The binder, a nanobody, covers a surface of helices, strands and connecting loops on the fatty acid-binding protein of Lepidoglyphus destructor. Every structure and outcome here is computed, without confirmation by experiment.

Target sequence: MANIAGQYKLDKSENFDQFLDKLGVGFLVKTAAKTVKPTLEVAVDGDTYIFRSLSTFKNTEIKFKLGEEFEEDRADGKRVKTVIVKDGDNKFVQTQYGDKEVKVVREFKGDEVEVTASVDGVTSVRPYKRA

Starting nanobody: QVQLQESGGGLVQAGGSLRLSCAASGITVSDYFSAWYRQTPGKQRERIAIIGPNGITEYVDSVKGRFTISRDDAKNTMYLQMNSLIPEDTAVYYCNLMAVLEINAVTFWGRGTQVTVSS

Predicted complex (target, then binder):
């Protein structure tokens, strides 16, 4: 597996507004979520992955092992059970379970990671570039 | 350690009023989205009112005009003023603080306070 560790800055954002509407986060939360340009930080420690979203206010983090269930907080106010698996060498497929199932696919392409988030047939694409 | 503590719940007659308080320690309320949720048995928690760090508010239709969310930054406390209560408002009410980054959040919850509205 290529070295995915490092920082990636958000480059583009497609359909994120519509994704957040479908997720049902409400107007105030949607405005905050779509106006921030976070940095994605990836660290790997043995069999443990750490994906951080970094901003000037607060940071979020998920720490996981492939195939192991964990819980995380989501912008719709839900705490969800999540599993992340690999699909091939460079894709991480995150499934958040609940009344609304969300898939987040991160495809690492060297100096870019393409993040695709889907809920109920609505898909957002947000590529990040190495900082 | 972050702690959120609701108070002000109880039994009230239909048409009456209650004011819920949520006192916070270990966290600055004004840095977060502050919200009130309610839950009836067998249903998921529903967010009914939210106030952002900038002071702008949003309500669900069922409480608009009857409920007011507010915050006292000096006391690090958020409030829910509930007027014109109806039996359908009977629920456990929870305060919530949330910071959001993309679709991820960091959240804190109170333990809840029961509100019961009798006819």
């Amino acid at each position: 597996m290529a070295n995915i560790a490092g920082q990636y800055k958000l480059d583009k954002s497609e359909n994120f507004d519509q994704f957040l509407d479908k997720l049902g986060v409400g107007f105030l939360v949607k405005t905050a979520a779509k106006t921030v340009k976070p940095t994605l930080e990836v660290a790997v420690d043995g069999d443990t992955y750490i994906f951080r979203s970094l901003s000037t206010f607060k940071n979020t983090e998920i720490k996981f092992k492939l195939g192991e269930e964990f819980e995380e907080d989501r912008a719709d106010g839900k705490r969800v059970k999540t599993v992340i698996v690999k699909d091939g060498d460079n894709k991480f497929v995150q499934t958040q379970y609940g009344d609304k199932e969300v898939k987040v696919v991160r495809e690492f392409k060297g100096d870019e990671v393409e993040v695709t988030a889907s809920v109920d047939g609505v898909t957002s694409v947000r590529p990040y570039k190495r900082a | 350690q972050v702690q959120l503590q609701e108070s002000g719940g109880g039994l009230v007659q239909a048409g009456g009023s209650l004011r819920l308080s949520c006192a916070a320690s270990g966290i600055t309320v004004s840095d977060y989205f502050s919200a009130w949720y309610r839950q009836t048995p067998g249903k998921q928690r529903e967010r009914i009112a939210i106030i952002g760090p900038n002071g702008i508010t949003e309500y669900v239709d069922s409480v608009k005009g009857r409920f007011t969310i507010s915050r006292d930054d000096a006391k690090n406390t958020m409030y829910l003023q509930m007027n014109s209560l109806i039996p359908e408002d009977t629920a456990v009410y929870y305060c919530n603080l949330m910071a959001v980054l993309e679709i991820n959040a960091v959240t804190f919850w109170g333990r809840g306070t029961q509100v019961t509205v009798s006819s």

Numbering runs sequentially along each chain, without an antibody scheme. All mutations are in the binder.

Q: In the starting design, CDR1 Phe33 rests on target Leu28, Val29 and Ala32, and CDR3 Asn104 on target Thr60. Should the mutant with p.Phe33Lys and p.Asn104Asp bind better or worse?

A: Far worse, by prediction. No reliable pose emerges. A charge facing that hydrophobic helix is a plausible cause, though either mutation could be responsible.

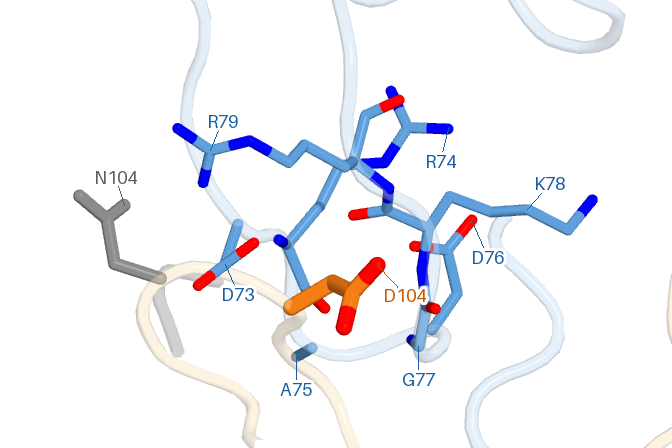
The p.Asn104Asp mutation, overlaid on the earlier pose near target Asp73, Arg74 and Ala75, with the old side chain gray, the new orange and target residues blue. Each close-up shows one of several predicted models, with close polar atoms joined by dashes; the discussion ignores those that don't recur across predictions.

Q: CDR3 Leu101 lies against target Val36, Pro38 and Ser53 through Ser55. Is there any binding penalty from p.Leu101Val with p.Phe33Asp?

A: Yes, a large predicted penalty. Val101 shifts to target Lys58 and Thr60, Asp33 keeps only Leu28, and hydrogen bonds to the target backbone at Val25 and Phe27 disappear. Lost hydrophobic coverage probably contributes.

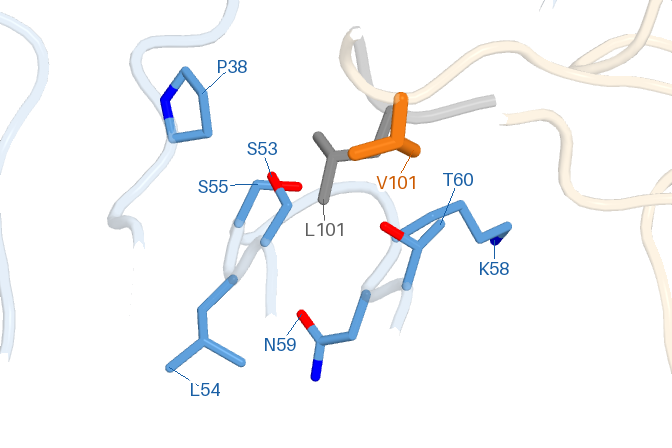
The p.Leu101Val mutation with target Pro38, Ser53, Lys58 and Thr60.

Q: Next to Leu101, binder Glu102 touches target Pro38, forms a salt bridge with Arg126 and hydrogen-bonds to Tyr128. With p.Leu101Phe and p.Glu102Gly, which way would binding move?

A: Upward, most likely, and this becomes the best design so far. Phe101 spans target Pro38, Ser53, Lys58, Asn59 and Thr60, while Gly102 makes little contact. The salt bridge is dispensable in this pairing, perhaps because glycine lets the loop seat the broad ring.

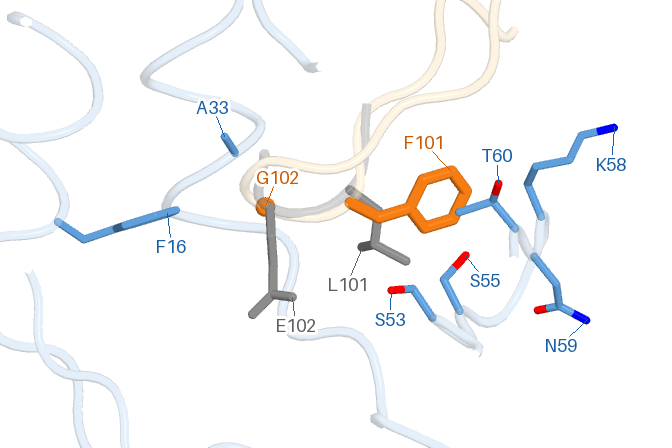
The p.Leu101Phe and p.Glu102Gly mutations with target Phe16, Ser53, Lys58 and Thr60.

Q: CDR1 Tyr32 packs against and hydrogen-bonds to target Lys58, while binder Asn104 now only brushes Ser53, Thr60 and Asp73, among others. Is p.Tyr32Glu with p.Asn104His worth pursuing?

A: No, it is predicted to bind far worse. Glu32 trades the ring's packing for a salt bridge with target Lys58, His104 remains in light contact, and binder Phe101 leaves target Ser53. Charge pairing apparently cannot cover the losses.

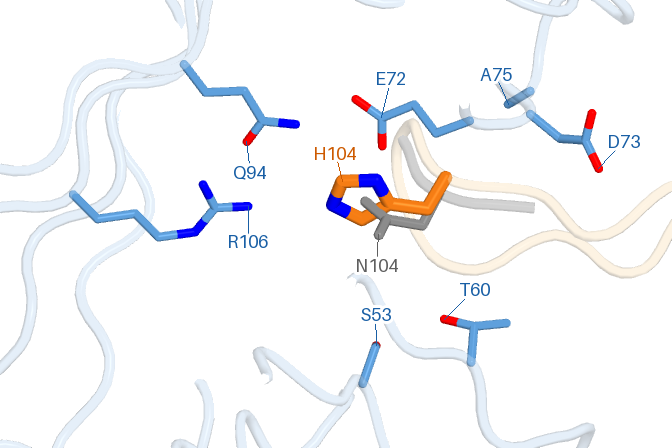
The p.Asn104His mutation with target Thr60, Glu72, Asp73 and Arg106.

Q: In CDR2, Ile50 grazes target Leu28 and Val29, and Ile56 rests on Leu28. Would p.Ile50Thr with p.Ile56Val bind better or worse than the best design so far?

A: Worse; modelled binding drops. Both smaller residues pack against target Leu28, and binder Val100 loses target Ala32. The contacts offer no clear explanation.

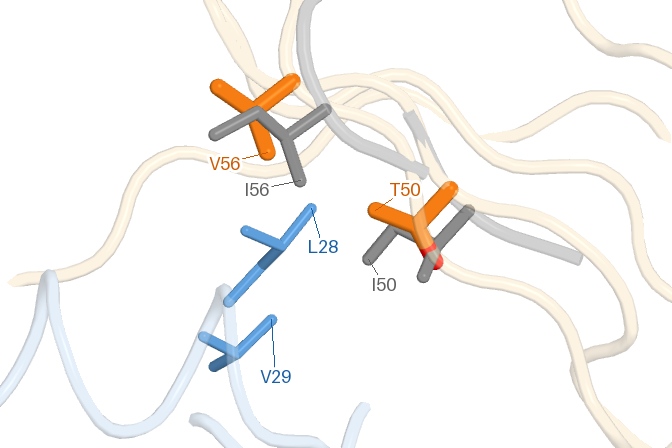
The p.Ile50Thr and p.Ile56Val mutations with target Leu28 and Val29.

Q: CDR1 Asp31 scarcely reaches target Phe57, and binder Phe101 stretches from target Pro38 to Thr60. Do p.Asp31Val and p.Phe101Asp carry a penalty?

A: Yes, a heavy one in the prediction. Val31 adds no contact. Asp101 keeps target Pro38 and hydrogen-bonds to Ser53 but gives up Lys58 through Thr60. A partly buried charge is probably a poor substitute for the ring.

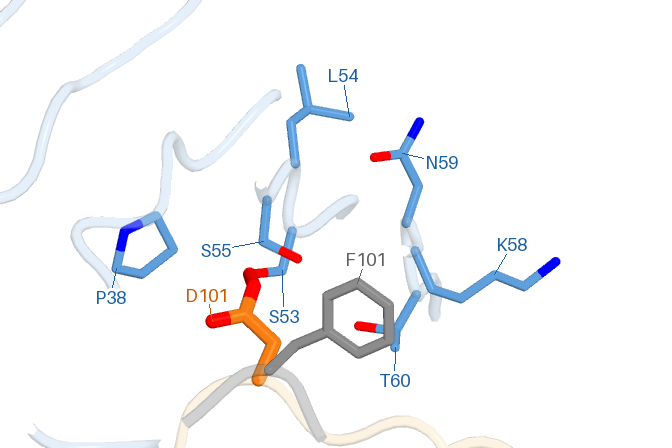
The p.Phe101Asp mutation with target Pro38, Ser53, Lys58 and Thr60.

Q: CDR2 Thr57 brushes target Leu28, and binder Gly102 sits loosely by target Phe16, Ala33, Ala75 and Arg126. Where would p.Thr57Lys with p.Gly102Leu take binding?

A: Sharply downward, most likely. Lys57 stays peripheral. Leu102 meets target Phe16 and Pro38, but binder Glu58 loses its hydrogen bond to target Leu28, and binder Met98 leaves target Ala75. The added bulk may displace the binder.

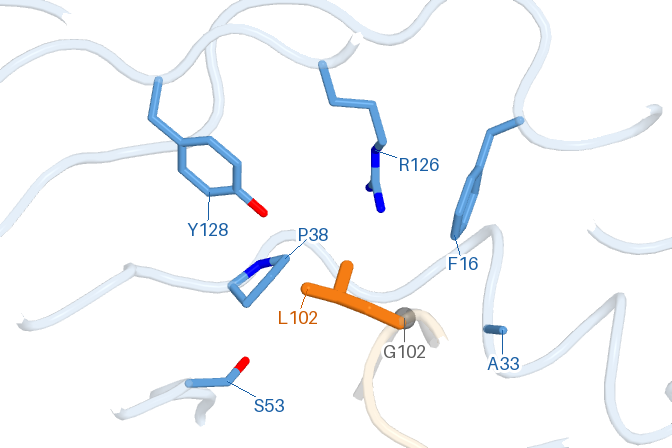
The p.Gly102Leu mutation with target Phe16, Ala33, Pro38 and Arg126.

Q: CDR2 Gly52 grazes target Leu28, much as binder Gly102 grazes target Phe16. Is the mutant with p.Gly52Phe and p.Gly102Phe worth pursuing?

A: No, predicted binding is far worse, with no dependable pose. Either glycine may provide clearance or a backbone shape that phenylalanine cannot.

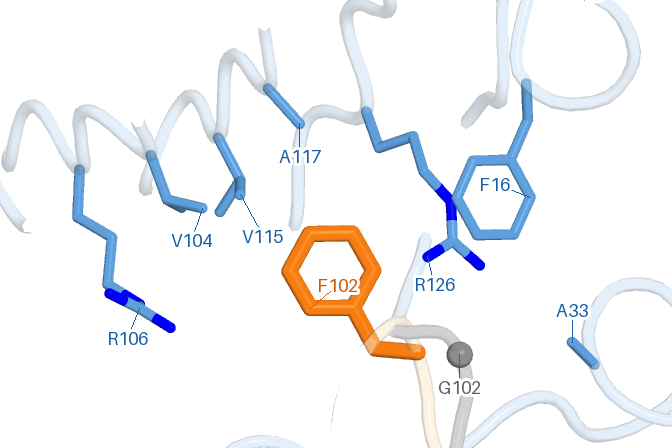
The p.Gly102Phe mutation with target Phe16, Ala33, Arg106 and Arg126.

Q: Binder Asp31 lies just within reach of target Phe57, and CDR3 Val106 of target Thr60 and Asp73. Should p.Asp31Thr with p.Val106Leu bind better or worse?

A: Better, by prediction, and both mutations are carried forward. Thr31 hydrogen-bonds to target Lys58 through side chain and backbone, and binder Ala99 regains contact with that lysine. Leu106 touches the target only lightly. Anchoring Lys58 is the likelier reason, though neither mutation is tested alone.

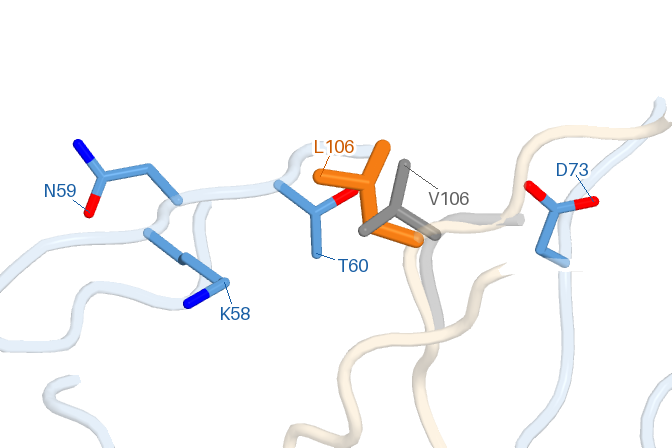
The p.Val106Leu mutation with target Asn59, Thr60 and Asp73.

Q: CDR3 Ile103 contacts target Phe19 and Arg74 and shares a backbone hydrogen bond with Ala75, while binder Phe101 covers target Pro38 and its neighbors. Any penalty from p.Phe101Ala with p.Ile103Phe?

A: Yes, a predicted penalty. Phe103 adds target Phe16 and Val104, but Ala101 retains only Thr60, and binder Asn104 loses a hydrogen bond it had acquired to target Ser53. Uncovering the patch at binder position 101 probably outweighs any gain.

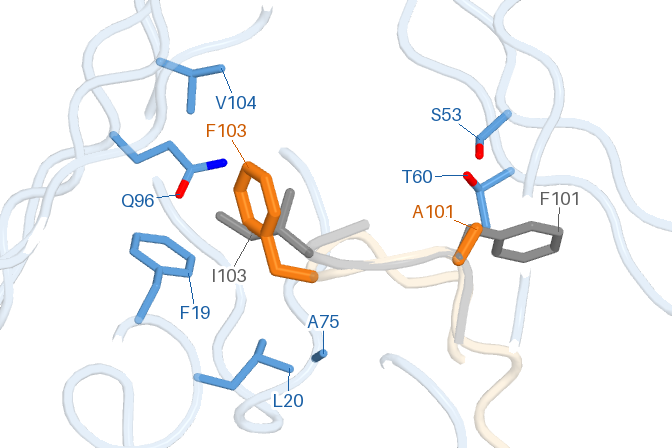
The p.Phe101Ala and p.Ile103Phe mutations with target Phe19, Ser53, Thr60 and Val104.

Q: Binder Phe101 packs against target Thr60, among others, which binder Leu106 only skims. Which way would p.Phe101Tyr with p.Leu106Tyr move binding?

A: Well downward, most likely. Tyr101 hydrogen-bonds to the backbone of target Lys58 but leaves Pro38, and Tyr106 also settles on Lys58 and Thr60. Binder Met98, Ala99 and Ile103 all lose contacts, suggesting that the rings crowd the loop.

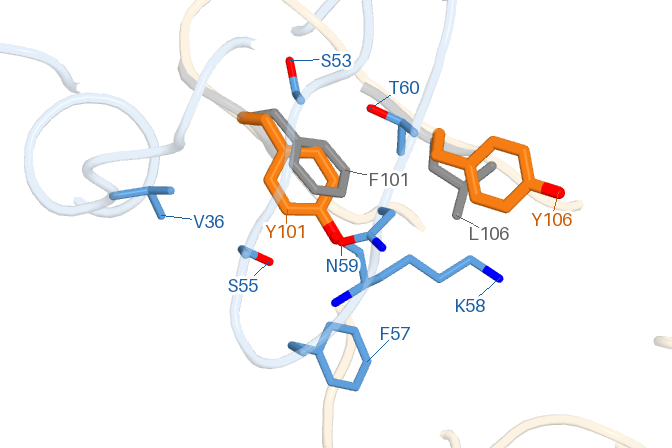
The p.Phe101Tyr and p.Leu106Tyr mutations with target Ser53, Ser55, Lys58 and Thr60.

Q: Binder Thr31 hydrogen-bonds to target Lys58, and binder Gly102 lightly touches target Phe16 and Val36. Is p.Thr31Glu with p.Gly102Ile worth pursuing?

A: No, it is expected to bind far worse. Glu31 keeps only its backbone bond. Ile102 reaches target Phe16 and Pro38, but binder Asn104 loses target Ser53, and binder Ala105 stops packing against target Asp73 and Arg74. Bulk at 102 again seems to unsettle other contacts.

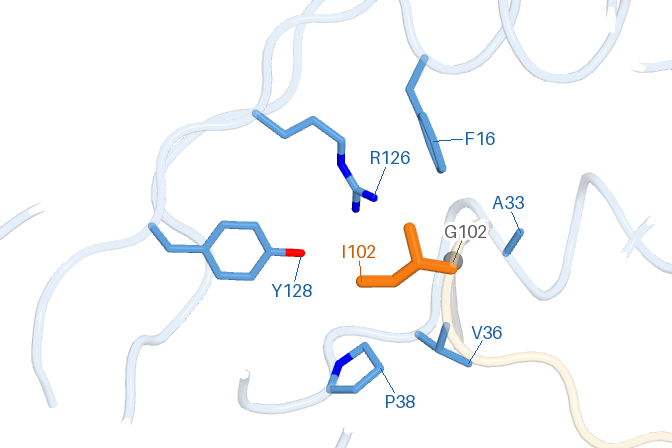
The p.Gly102Ile mutation with target Phe16, Val36, Pro38 and Arg126.

Q: Binder Ile103 lies against target Phe19 and Arg74, and binder Asn104 hydrogen-bonds to target Ser53. Would p.Ile103Asn with p.Asn104Ile bind better or worse?

A: Far worse, by prediction, and no trustworthy pose remains. The swap presumably offers a polar group to an aromatic surface and a hydrocarbon to a hydrogen-bonding partner.

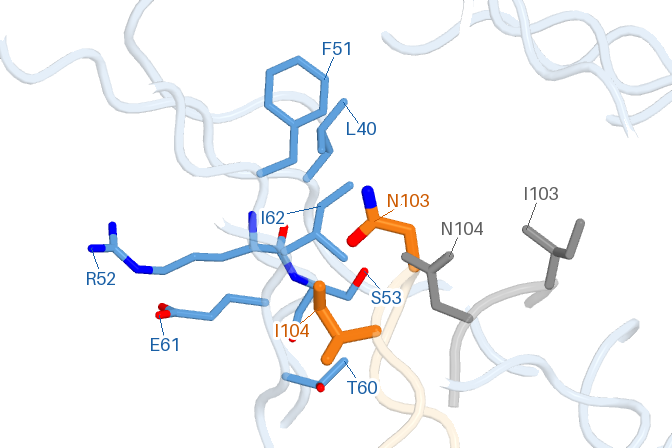
The p.Ile103Asn and p.Asn104Ile mutations, overlaid on the earlier pose near target Phe51, Ser53 and Thr60.

Q: Binder Thr31 and Phe101 both contact target Lys58. Is there a penalty from p.Thr31Leu with p.Phe101Asp?

A: Yes, a large computed penalty. Leu31 loses the hydrogen bonds and merely grazes target Phe57, while Asp101 again holds only Pro38 and Ser53. Both release Lys58, which probably contributes.

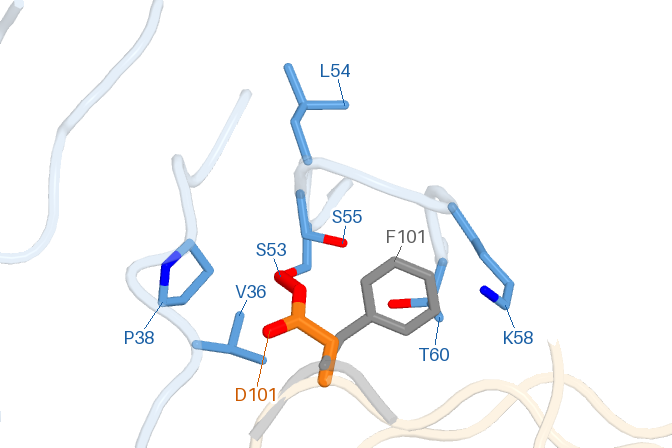
The p.Phe101Asp mutation with target Pro38, Ser53, Ser55 and Lys58.

Q: Binder Ile56 rests on target Leu28, and binder Ile103 on target Phe19 and Arg74. Where would p.Ile56Lys with p.Ile103Phe take binding?

A: Upward, most likely, and both mutations are kept. Lys56 still packs against target Leu28. Phe103 leaves Arg74 but meets target Phe16, Phe19 and Val104, preserving the backbone bond to Ala75. Framework Gln44 gains a hydrogen bond to target Asp99. Aromatic packing plausibly helps with Phe101 still present, but Lys56 may share the credit.

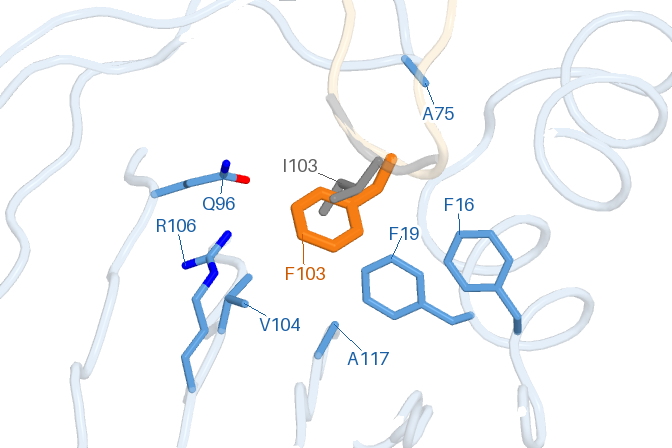
The p.Ile103Phe mutation with target Phe16, Phe19, Ala75 and Val104.

This last mutant is the best overall and is predicted to bind far better than the start. It carries p.Asp31Thr, p.Ile56Lys, p.Leu101Phe, p.Glu102Gly, p.Ile103Phe and p.Val106Leu.

Final nanobody: QVQLQESGGGLVQAGGSLRLSCAASGITVSTYFSAWYRQTPGKQRERIAIIGPNGKTEYVDSVKGRFTISRDDAKNTMYLQMNSLIPEDTAVYYCNLMAVFGFNALTFWGRGTQVTVSS

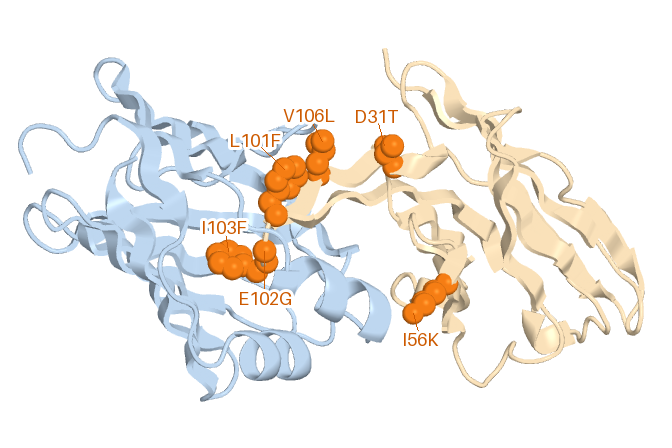
The final complex, with the target pale blue, the binder pale orange and side chains that differ from the start as orange spheres.

Although every mutation is tested with a partner, the predictions favor a consistent interface. In CDR3, they favor phenylalanine at 101 across target Pro38, Ser53 and Lys58 through Thr60, glycine at 102, a large hydrophobic residue at 103 against target Phe16 and Phe19, and asparagine at 104 by target Ser53. In CDR1, they favor Thr31 and Tyr32 holding target Lys58, and Phe33 on the hydrophobic helix at target Leu28. Binder Arg47 and Glu58 hydrogen-bond to the target backbone around that helix, and binder Ala105 and Thr107 to target Asp73, though none of these is varied. The predictions disfavor charge at binder 33 or 101, small residues at 101, bulk at 102, and tyrosines at both 101 and 106.